Substitutions in a nanobody against a Pontibacter NlpE-like protein

The starting design was a 124-residue nanobody, modelled with its CDR3 loop lying along a strand of its target, an NlpE-like protein from Pontibacter (possibly a single domain of it). All structures here were computed, and each change in binding reflects how a structure prediction model rated that variant's interface, with nothing measured.

Target sequence: MKNLLYTTILILMSTLAFSGCQNNADSNEETAEATLIWSGEYMVDGCGFEVEIDGKRFKPENENEIDAAFKVEGELPVIITYEKLGRQLDIRCGLSTQSRAMDAIRIITVKKRT

Starting nanobody: QVQLVESGGGLVQAGDSLTLSCAASGRIDSNYVMGWFRQHPGKEREFVASIYVANGSTYYADSVKGRFTISRDDVKNMVYLQMNSLKPEDTAVYYCAAISLDLVYLGGTKWDYWGQGTQVTVSS

Co-folded model of the target and the binder:
Amino acid sequence: MKNLLYTTILILMSTLAFSGCQNNADSNEETAEATLIWSGEYMVDGCGFEVEIDGKRFKPENENEIDAAFKVEGELPVIITYEKLGRQLDIRCGLSTQSRAMDAIRIITVKKRT
Amino acid sequence: QVQLVESGGGLVQAGDSLTLSCAASGRIDSNYVMGWFRQHPGKEREFVASIYVANGSTYYADSVKGRFTISRDDVKNMVYLQMNSLKPEDTAVYYCAAISLDLVYLGGTKWDYWGQGTQVTVSS
């Protein structure tokens, strides 16, 4: 069988894979490479969880659902599936009085990148 | 698959120290977090401590911070919980657990592997 036949099948498979994009209520769901950042507990001057996508920092509204297994030092490279919420959250770190309004997301899945 | 077996539990007095061990069989790679949970009588399991295999980062529940230390021996595939200054409220069944960070669904997440538990009893 010729390499041209494999090339054609791969192209068709990639276009057919996008035909399953349900343009329904889940159309705001996105998948991206990101950095998951744990900055410590709020009660001890931490900022909790934040997510950086394409150089922009987001606040997960559901950060309390993120398992303690992700509370690791340093920046954790991840792939996330999330929804943009179209609003901001202003959650201050520790004793700071300075505004920290950030675009909000809801995380659906998280996977560590290798 | 991964199997976990705890050991080192027992009866001690308040103020004593105790070391729990967890032997892991199977392949534990850098994507794993290993940890300890405990279950008090009549209550749900609660998180105690965790260690990230890739870089040794640790995290502790507030109730044990400063008293308990989690550590790992990569060569022996062992995880330890050093428990110092034990209190009667530390009395529980202690479970070793492991989770792979390869894929986690939020809102329904449970750790992938669990040991059978070891009893720790701290008398006053």
């Amino acid at each position: 069988m010729k390499n041209l036949l494999y090339t054609t099948i791969l192209i068709l498979m990639s276009t057919l894979a996008f035909s399953g994009c349900q343009n329904n209520a889940d159309s705001n769901e996105e998948t991206a490479e990101a950095t998951l950042i744990w900055s410590g507990e709020y009660m001890v001057d931490g900022c909790g969880f934040e997510v950086e996508i394409d150089g922009k920092r987001f606040k997960p509204e559901n950060e309390n659902e993120i398992d303690a297994a992700f509370k690791v030092e340093g920046e954790l490279p991840v792939i996330i599936t999330y929804e943009k919420l179209g609003r901001q959250l202003d959650i201050r770190c520790g004793l700071s009085t300075q505004s920290r309004a950030m675009d909000a997301i809801r995380i659906i899945t998280v996977k560590k990148r290798t | 698959q991964v199997q976990l077996v705890e050991s080192g539990g027992g009866l001690v007095q308040a103020g004593d120290s105790l070391t729990l061990s967890c032997a892991a069989s199977g392949r534990i790679d850098s994507n794993y977090v290993m940890g300890w949970f405990r279950q008090h009588p009549g209550k749900e399991r609660e998180f105690v401590a965790s260690i990230y295999v890739a870089n040794g980062s640790t995290y502790y529940a507030d109730s044990v911070k400063g008293r308990f230390t989690i550590s790992r021996d990569d060569v022996k595939n062992m995880v330890y919980l050093q428990m110092n200054s034990l209190k009667p409220e530390d009395t529980a069944v202690y479970y070793c657990a492991a989770i792979s960070l390869d894929l986690v669904y939020l809102g329904g997440t449970k750790w992938d592997y669990w040991g059978q538990g070891t009893q720790v009893t701290v008398s006053s």

Residues are numbered sequentially along each chain, without an antibody scheme. The nanobody's Leu101, Val104 and Leu106 paired their backbones with the target strand running from Ile107 to Lys112. Its Val33, Phe47, Thr109 and Trp111 gathered around the target's Asp67 and the helical Ala68 and Ala69, while CDR2 covered the target loop from Lys71 to Glu73. Every substitution below was made in the nanobody, and each mutant was compared with the parent sequence, meaning the best design up to that point.

The first mutant was Tyr52→Phe + Thr109→Ser. In CDR2, Tyr52 had rested against the target's Val72, Leu76 and Lys112, and in CDR3, Thr109 had touched the target's Asp67. The pair was predicted to weaken binding greatly, and the nanobody could no longer be placed reliably. Only a hydroxyl and a methyl group had been removed, and either loss could have been responsible.

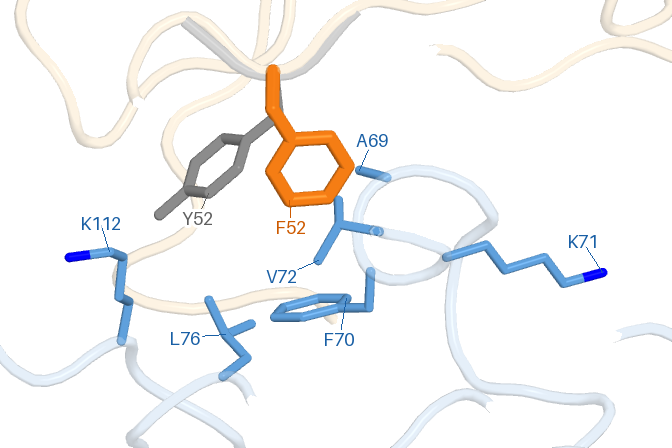
Tyr52→Phe overlaid on the parent's pose near target Val72, Leu76 and Lys112, with the old side chain gray, the new one orange and the target's residues blue. Only one of the repeated predictions is pictured each time, with dashes for its possible hydrogen bonds; the text counts only contacts that most of the models share.

Val33→Ile lengthened a CDR1 side chain that sat against the target's Ala69. Predicted binding fell sharply, with no dependable binding geometry. Isoleucine keeps valine's branched, nonpolar character, so the likely problem was a lack of room for an extra carbon against the helix.

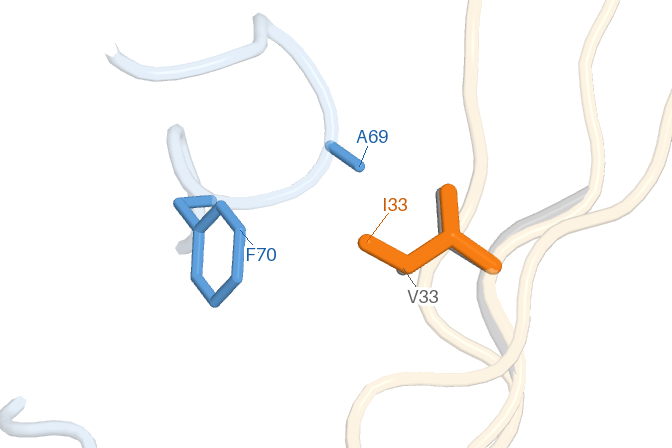
Val33→Ile overlaid on the parent's pose beside target Ala69 and Phe70.

Leu103→Asp + Leu106→Gly replaced two CDR3 leucines. Leu103 had only grazed the target's Thr109, Val110 and Lys111, whereas Leu106 had contacted its Ile66 and Ile107 and shared a backbone hydrogen bond with Ile108. This mutant was predicted to bind far more weakly, and its placement was uncertain. Glycine may have given up useful nonpolar contact and loosened the loop, although the new charge could also have contributed.

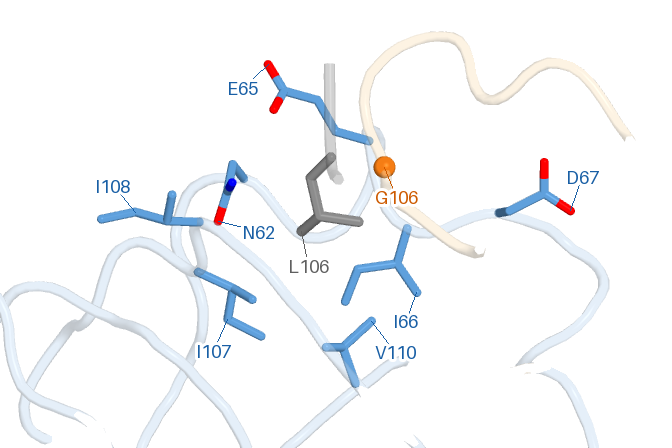
Leu106→Gly overlaid on the parent's pose near target Ile66, Ile107 and Ile108.

Tyr52→Trp + Tyr105→Trp enlarged the ring lying against the target's Val72, Leu76 and Lys112, along with a CDR3 ring touching the target's Thr109. The prediction was for much weaker binding. No trustworthy complex emerged, perhaps because one of the bulkier indoles did not fit.

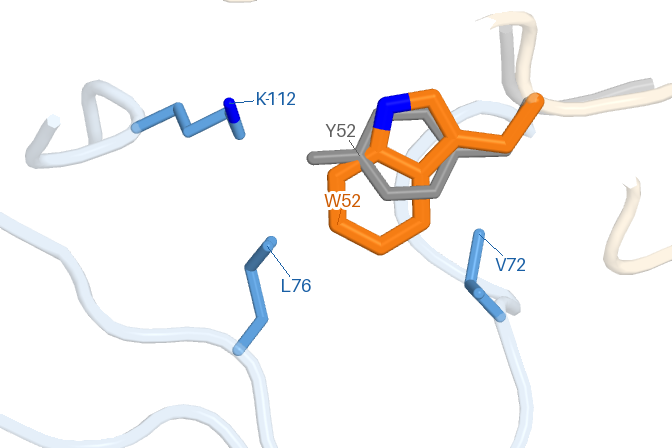
Tyr52→Trp with target Val72, Leu76 and Lys112.

Tyr59→Trp changed a CDR2 residue that had hydrogen-bonded to the target's Glu41 and Lys71 while leaning on Ala68 and Lys71. It was predicted to weaken binding severely, leaving the orientation unresolved. A tyrosine hydroxyl can both donate and accept hydrogen bonds, which suits an acid and a lysine side by side. Tryptophan's larger ring offers only a donor, and probably could not fill the same role.

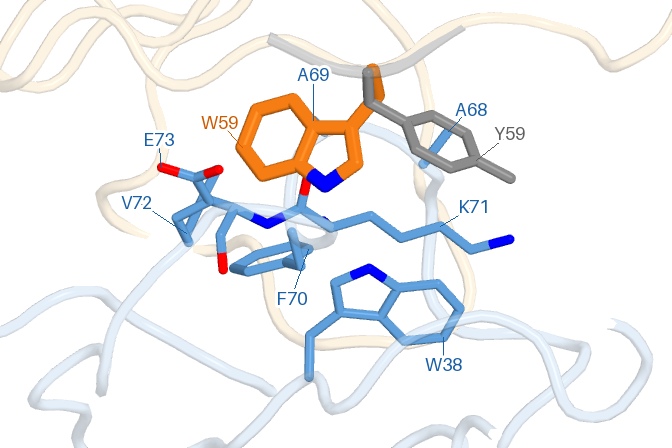
Tyr59→Trp overlaid on the parent's pose near target Trp38, Ala68 and Lys71.

Leu101→Gln + Tyr105→Met altered two CDR3 positions. Leu101 had lain against the target's Phe70, with its backbone bonded to Lys112, and Tyr105 had touched the target's Thr109. Binding was expected to be far weaker, and the model settled on no clear arrangement. A polar amide seems a poor partner for the phenylalanine, but its effect could not be separated from the loss of the tyrosine ring.

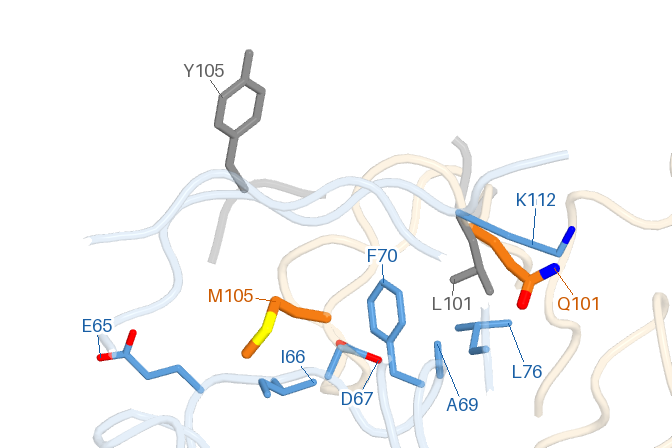
Leu101→Gln + Tyr105→Met overlaid on the parent's pose near target Asp67, Phe70 and Lys112.

In Asp102→Trp + Val104→Ile, both CDR3 side chains grew. Asp102 had brushed the target's Lys111 and Lys112, while Val104 had contacted Phe70 and paired with the backbone of Val110. A large loss of predicted binding followed, with no credible docking. Removing an acid near the lysines may have cost some attraction, or the added bulk may have crowded the strand.

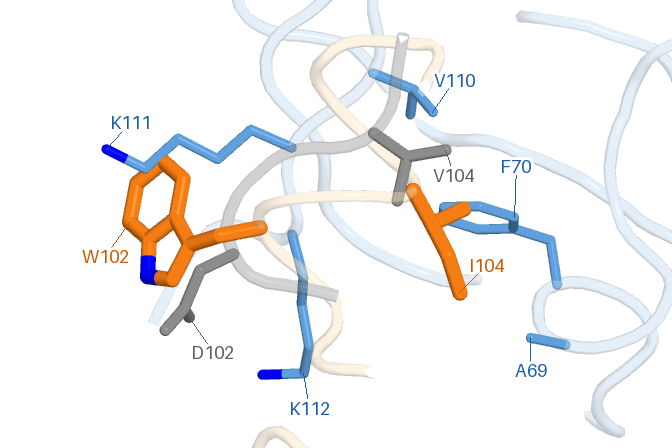
Asp102→Trp + Val104→Ile overlaid on the parent's pose near target Phe70, Val110, Lys111 and Lys112.

Tyr59→Arg + Thr109→Pro replaced the tyrosine linking the target's Glu41 and Lys71 and the threonine beside its Asp67. Together they were predicted to weaken binding greatly, and the interface became uncertain. Arginine might suit the glutamate, but it would also bring positive charge close to the lysine. Proline could separately have distorted CDR3.

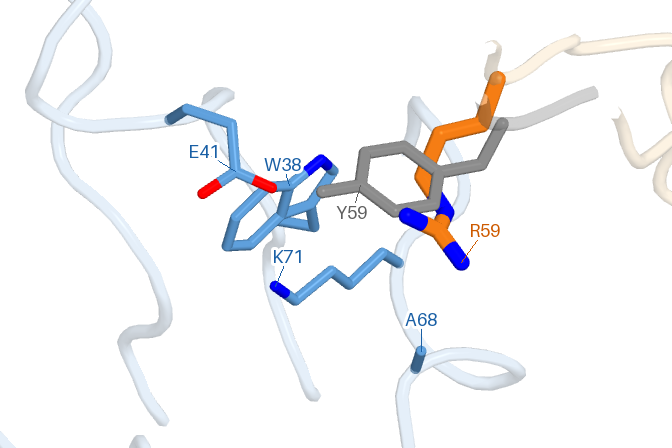
Tyr59→Arg with target Trp38, Glu41, Ala68 and Lys71.

Leu101→Ser + Gly107→Tyr shortened the side chain against the target's Phe70 and added a ring at a CDR3 position that had scarcely reached the target's Glu65. The mutant's predicted binding was much poorer, without a well-defined complex. Lost cover on the phenylalanine and crowding by the tyrosine were both possible causes.

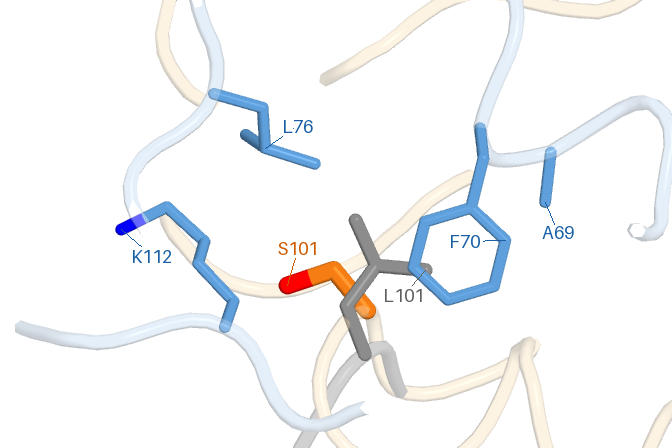
Leu101→Ser overlaid on the parent's pose near target Ala69, Phe70, Leu76 and Lys112.

Leu101→Val + Val104→Asp changed two residues that had each contacted the target's Phe70 and bonded to its strand backbone. This was predicted to weaken binding drastically, and no reliable fit was found. Valine has less reach than leucine, and a carboxylate is costly to bury, so either could have spoiled the nonpolar patch.

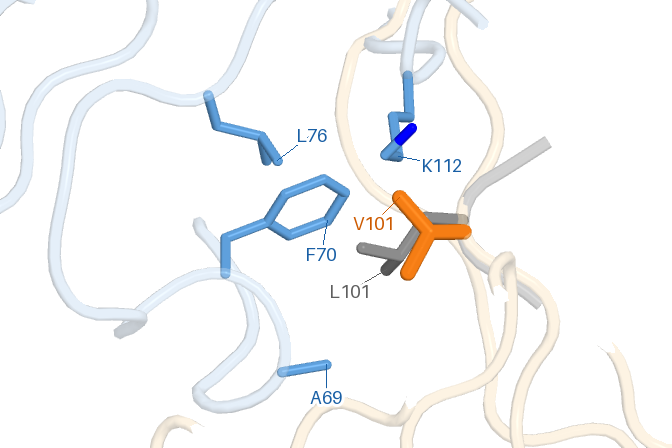
Leu101→Val overlaid on the parent's pose near target Ala69, Phe70, Leu76 and Lys112.

Ser50→Asn + Leu106→Arg combined a CDR2 position just within reach of the target's Ala68 with the leucine against its Ile66 and Ile107. Modelled binding dropped steeply, and the nanobody's position was left in doubt. A long, charged arginine may have been ill suited to the isoleucines, or asparagine may have crowded the helix.

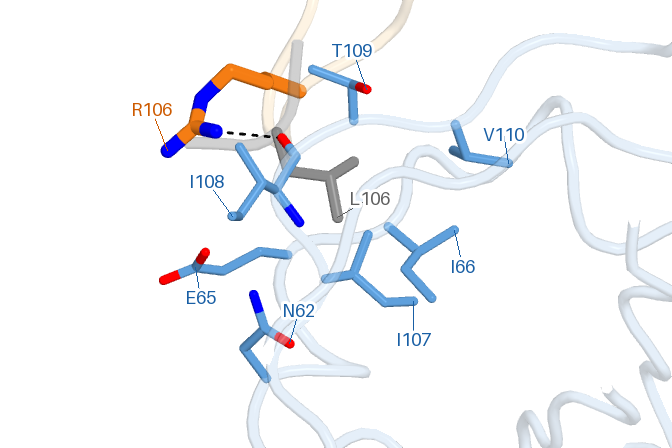
Leu106→Arg with target Glu65, Ile66, Ile107 and Ile108.

The next mutant was Ser57→Pro + Tyr105→Asp. Ser57 in CDR2 had touched the target's Val72 and Glu73 and hydrogen-bonded to the Glu73 backbone, and Tyr105 had rested on the target's Thr109. Far weaker binding was predicted, with no convincing orientation. Proline has neither a hydroxyl nor a backbone NH, so it probably lost the hydrogen bond, while aspartate gave up a broad ring surface.

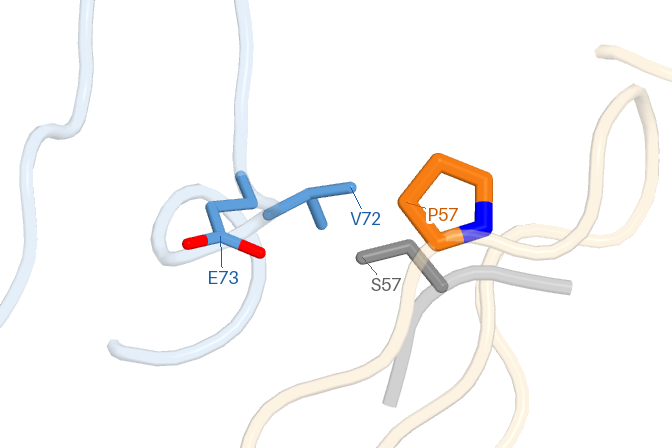
Ser57→Pro with target Val72 and Glu73.

Tyr52→Gly + Leu106→Ile removed the ring against the target's Val72, Leu76 and Lys112 and reshaped the side chain against its Ile66 and Ile107. The combination was predicted to weaken binding heavily and gave no dependable pose. Deleting the ring was the larger chemical change, but the isoleucine could not be ruled out.

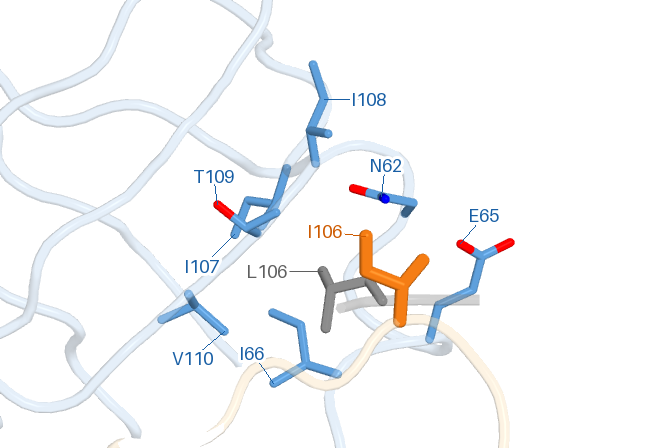
Leu106→Ile with target Ile66, Ile107 and Ile108.

Leu101→Ser was then made alone, at the residue that met the target's Phe70 and the Lys112 backbone. Predicted binding was again much weaker, and the complex was poorly defined. Serine can still make backbone hydrogen bonds, which pointed to the leucine's nonpolar bulk as the missing feature. That reading also fitted the glutamine and valine mutants, and it meant that the earlier loss with Gly107→Tyr need not have come from the tyrosine.

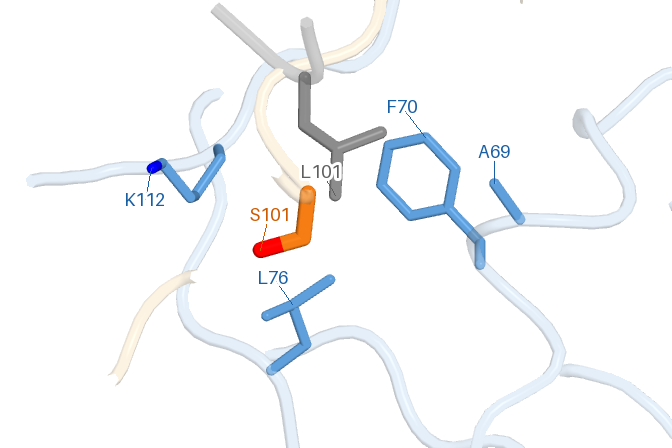
Leu101→Ser with target Ala69, Phe70, Leu76 and Lys112.

Leu103→Ala trimmed the side chain that skimmed the target's Thr109, Val110 and Lys111. It was predicted to strengthen binding, and the mutant became the parent sequence. The alanine made only faint contact with Val110 and Lys111, but its neighbors rearranged. The nanobody's Val104 left the target's Phe70 and its backbone bond with Val110, moving onto the target's Thr109. Tyr105 went the other way, from Thr109 to Phe70, and Leu101 gained contact with the target's Ala69. The gain therefore probably came from CDR3 settling differently along the strand.

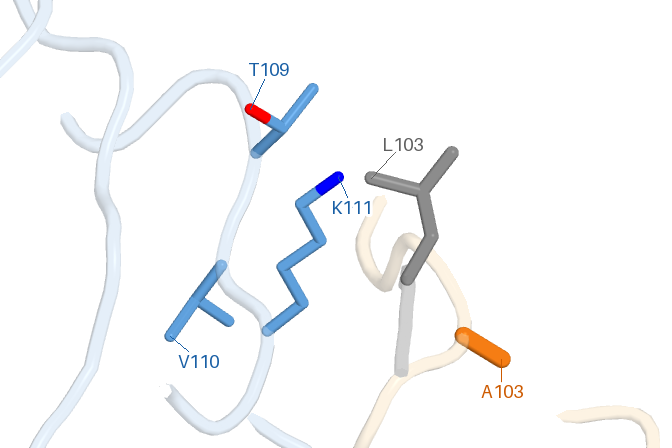
Leu103→Ala with target Thr109, Val110 and Lys111.

Val33→Ile was repeated in the new parent sequence, where the valine still faced the target's Ala69. Once more it was predicted to weaken binding greatly, with no secure placement. The rearrangement of CDR3 had apparently made no more room at this spot.

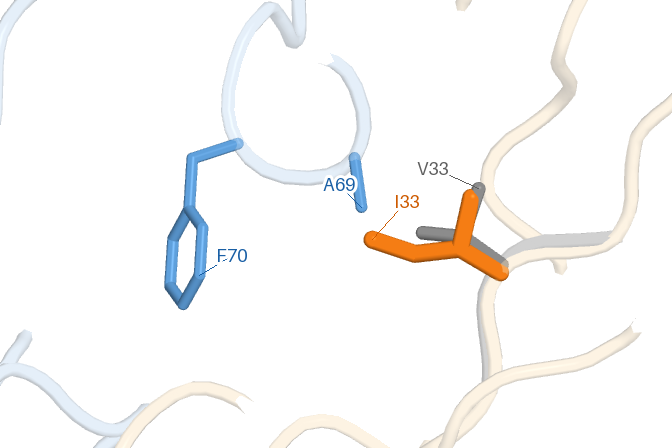
Val33→Ile overlaid on the parent's pose next to target Ala69 and Phe70.

Gly107→Val added a side chain at a CDR3 position that now had no consistent contact with the target. A large gain in binding was predicted, and the substitution was carried forward with Ala103. The valine nestled against the target's Glu65, Ile66, Ile107 and Ile108 and formed a backbone hydrogen bond with Ile108. The nanobody's Trp111 also picked up contact with Asp67, while Tyr52 lost the target's Leu76 and Leu101 lost Ala69. Valine favors an extended backbone, so it probably steadied the strand pairing while covering the isoleucines.

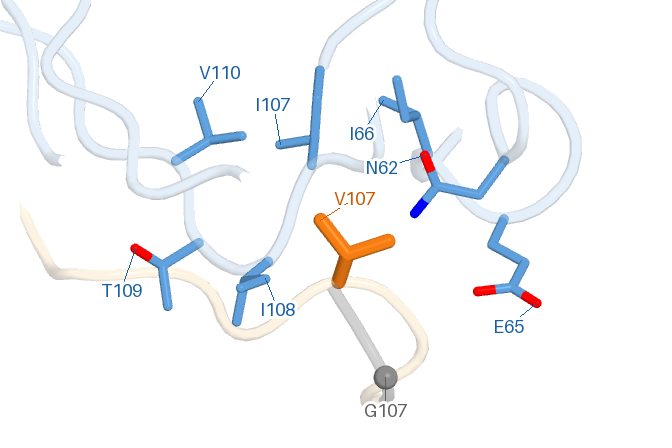
Gly107→Val, with the old binder overlaid on the new pose, near target Glu65, Ile66, Ile107 and Ile108.

Tyr52→Ile + Tyr105→Lys replaced two aromatic residues. In this parent sequence, Tyr52 touched the target's Val72 and hydrogen-bonded to Lys112, while Tyr105 lay against Asp67 and Phe70 and paired with the Val110 backbone. The mutant was predicted to bind far more weakly and had no reliable pose. Isoleucine could not supply the side-chain hydrogen bond, and lysine, though complementary to the aspartate, was probably a poor substitute for a ring against Phe70.

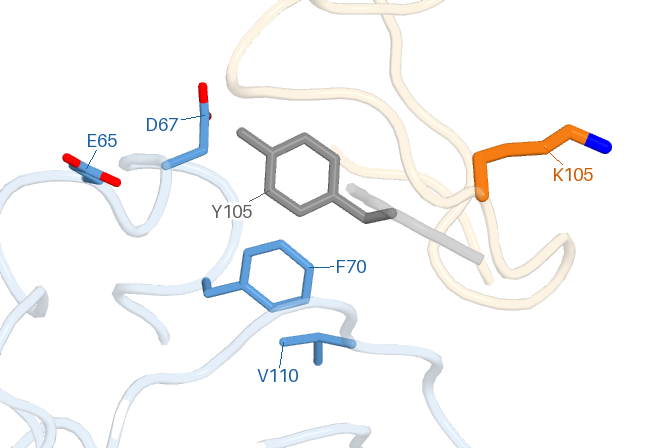
Tyr105→Lys overlaid on the parent's pose near target Asp67, Phe70 and Val110.

Val104→Gly + Leu106→Thr reduced the side chains on either side of Tyr105. By now Val104 rested on the target's Thr109 and Lys111, and Leu106 on its Ile108. The pair was predicted to strengthen binding and was kept. Gly104 only grazed Val110 and Lys111, and Thr106 only grazed Ile108 and Thr109, but the nanobody's Leu101 regained the target's Ala69 and Asp102 came against Lys112. The contacts did not clearly explain the gain or assign it to either substitution. With Tyr105 and Val107 now pairing with the strand, smaller neighbors may have let the loop sit more comfortably.

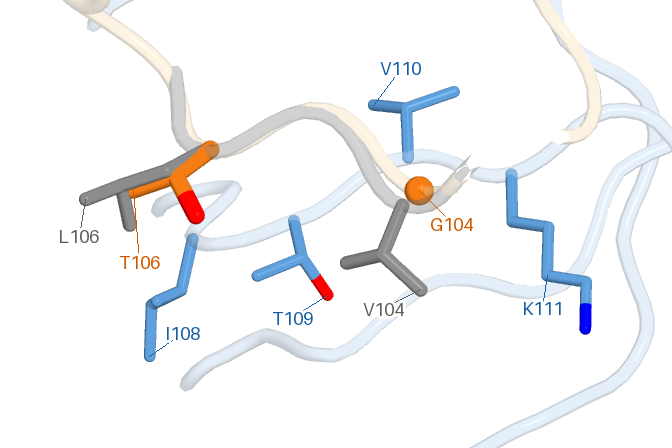
Val104→Gly + Leu106→Thr with target Ile108, Thr109, Val110 and Lys111.

The best design overall carried Leu103→Ala + Val104→Gly + Leu106→Thr + Gly107→Val, all in CDR3. It was predicted to bind far more strongly than the starting design, and its interface was modelled with confidence.

Final nanobody: QVQLVESGGGLVQAGDSLTLSCAASGRIDSNYVMGWFRQHPGKEREFVASIYVANGSTYYADSVKGRFTISRDDVKNMVYLQMNSLKPEDTAVYYCAAISLDAGYTVGTKWDYWGQGTQVTVSS

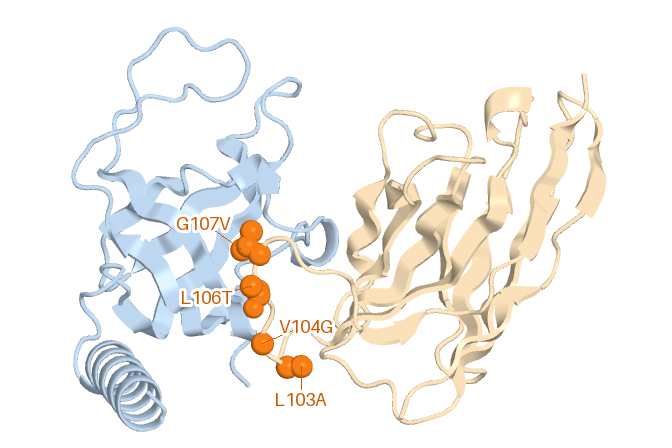
The whole final complex, with the target pale blue, the nanobody pale orange and the side chains that differ from the start shown as orange spheres.

The predictions favored a CDR3 that paired with the target's strand, with the nanobody's Leu101, Tyr105 and Val107 bonding to the backbones of Lys112, Val110 and Ile108 respectively. Leucine at 101 and tyrosine at 105 covered the target's Phe70, and a branched, nonpolar valine at 107 met the target's Ile107. Small residues suited 103, 104 and 106, although the last two were reduced successfully only together, after the loop had shifted. Around the target's helix, the favored design kept Val33 on Ala69, Phe47 on Ala68 and Trp111 hydrogen-bonded to Asp67. Elsewhere it kept Tyr59 between the target's Glu41 and Lys71, Tyr52 on Val72, Asn55 and Ser57 bonded to the Glu73 backbone, and Asn31 and Asp102 at Lys112.

The clearest things to avoid, according to the predictions, were extra bulk at nanobody position 33, a small polar residue at 101 and tryptophan in place of Tyr59. Every mutant that replaced Tyr52, Ser57, Tyr105 or the nanobody's Thr109 also fared much worse, but each carried a second substitution, so the case for keeping those residues was less direct.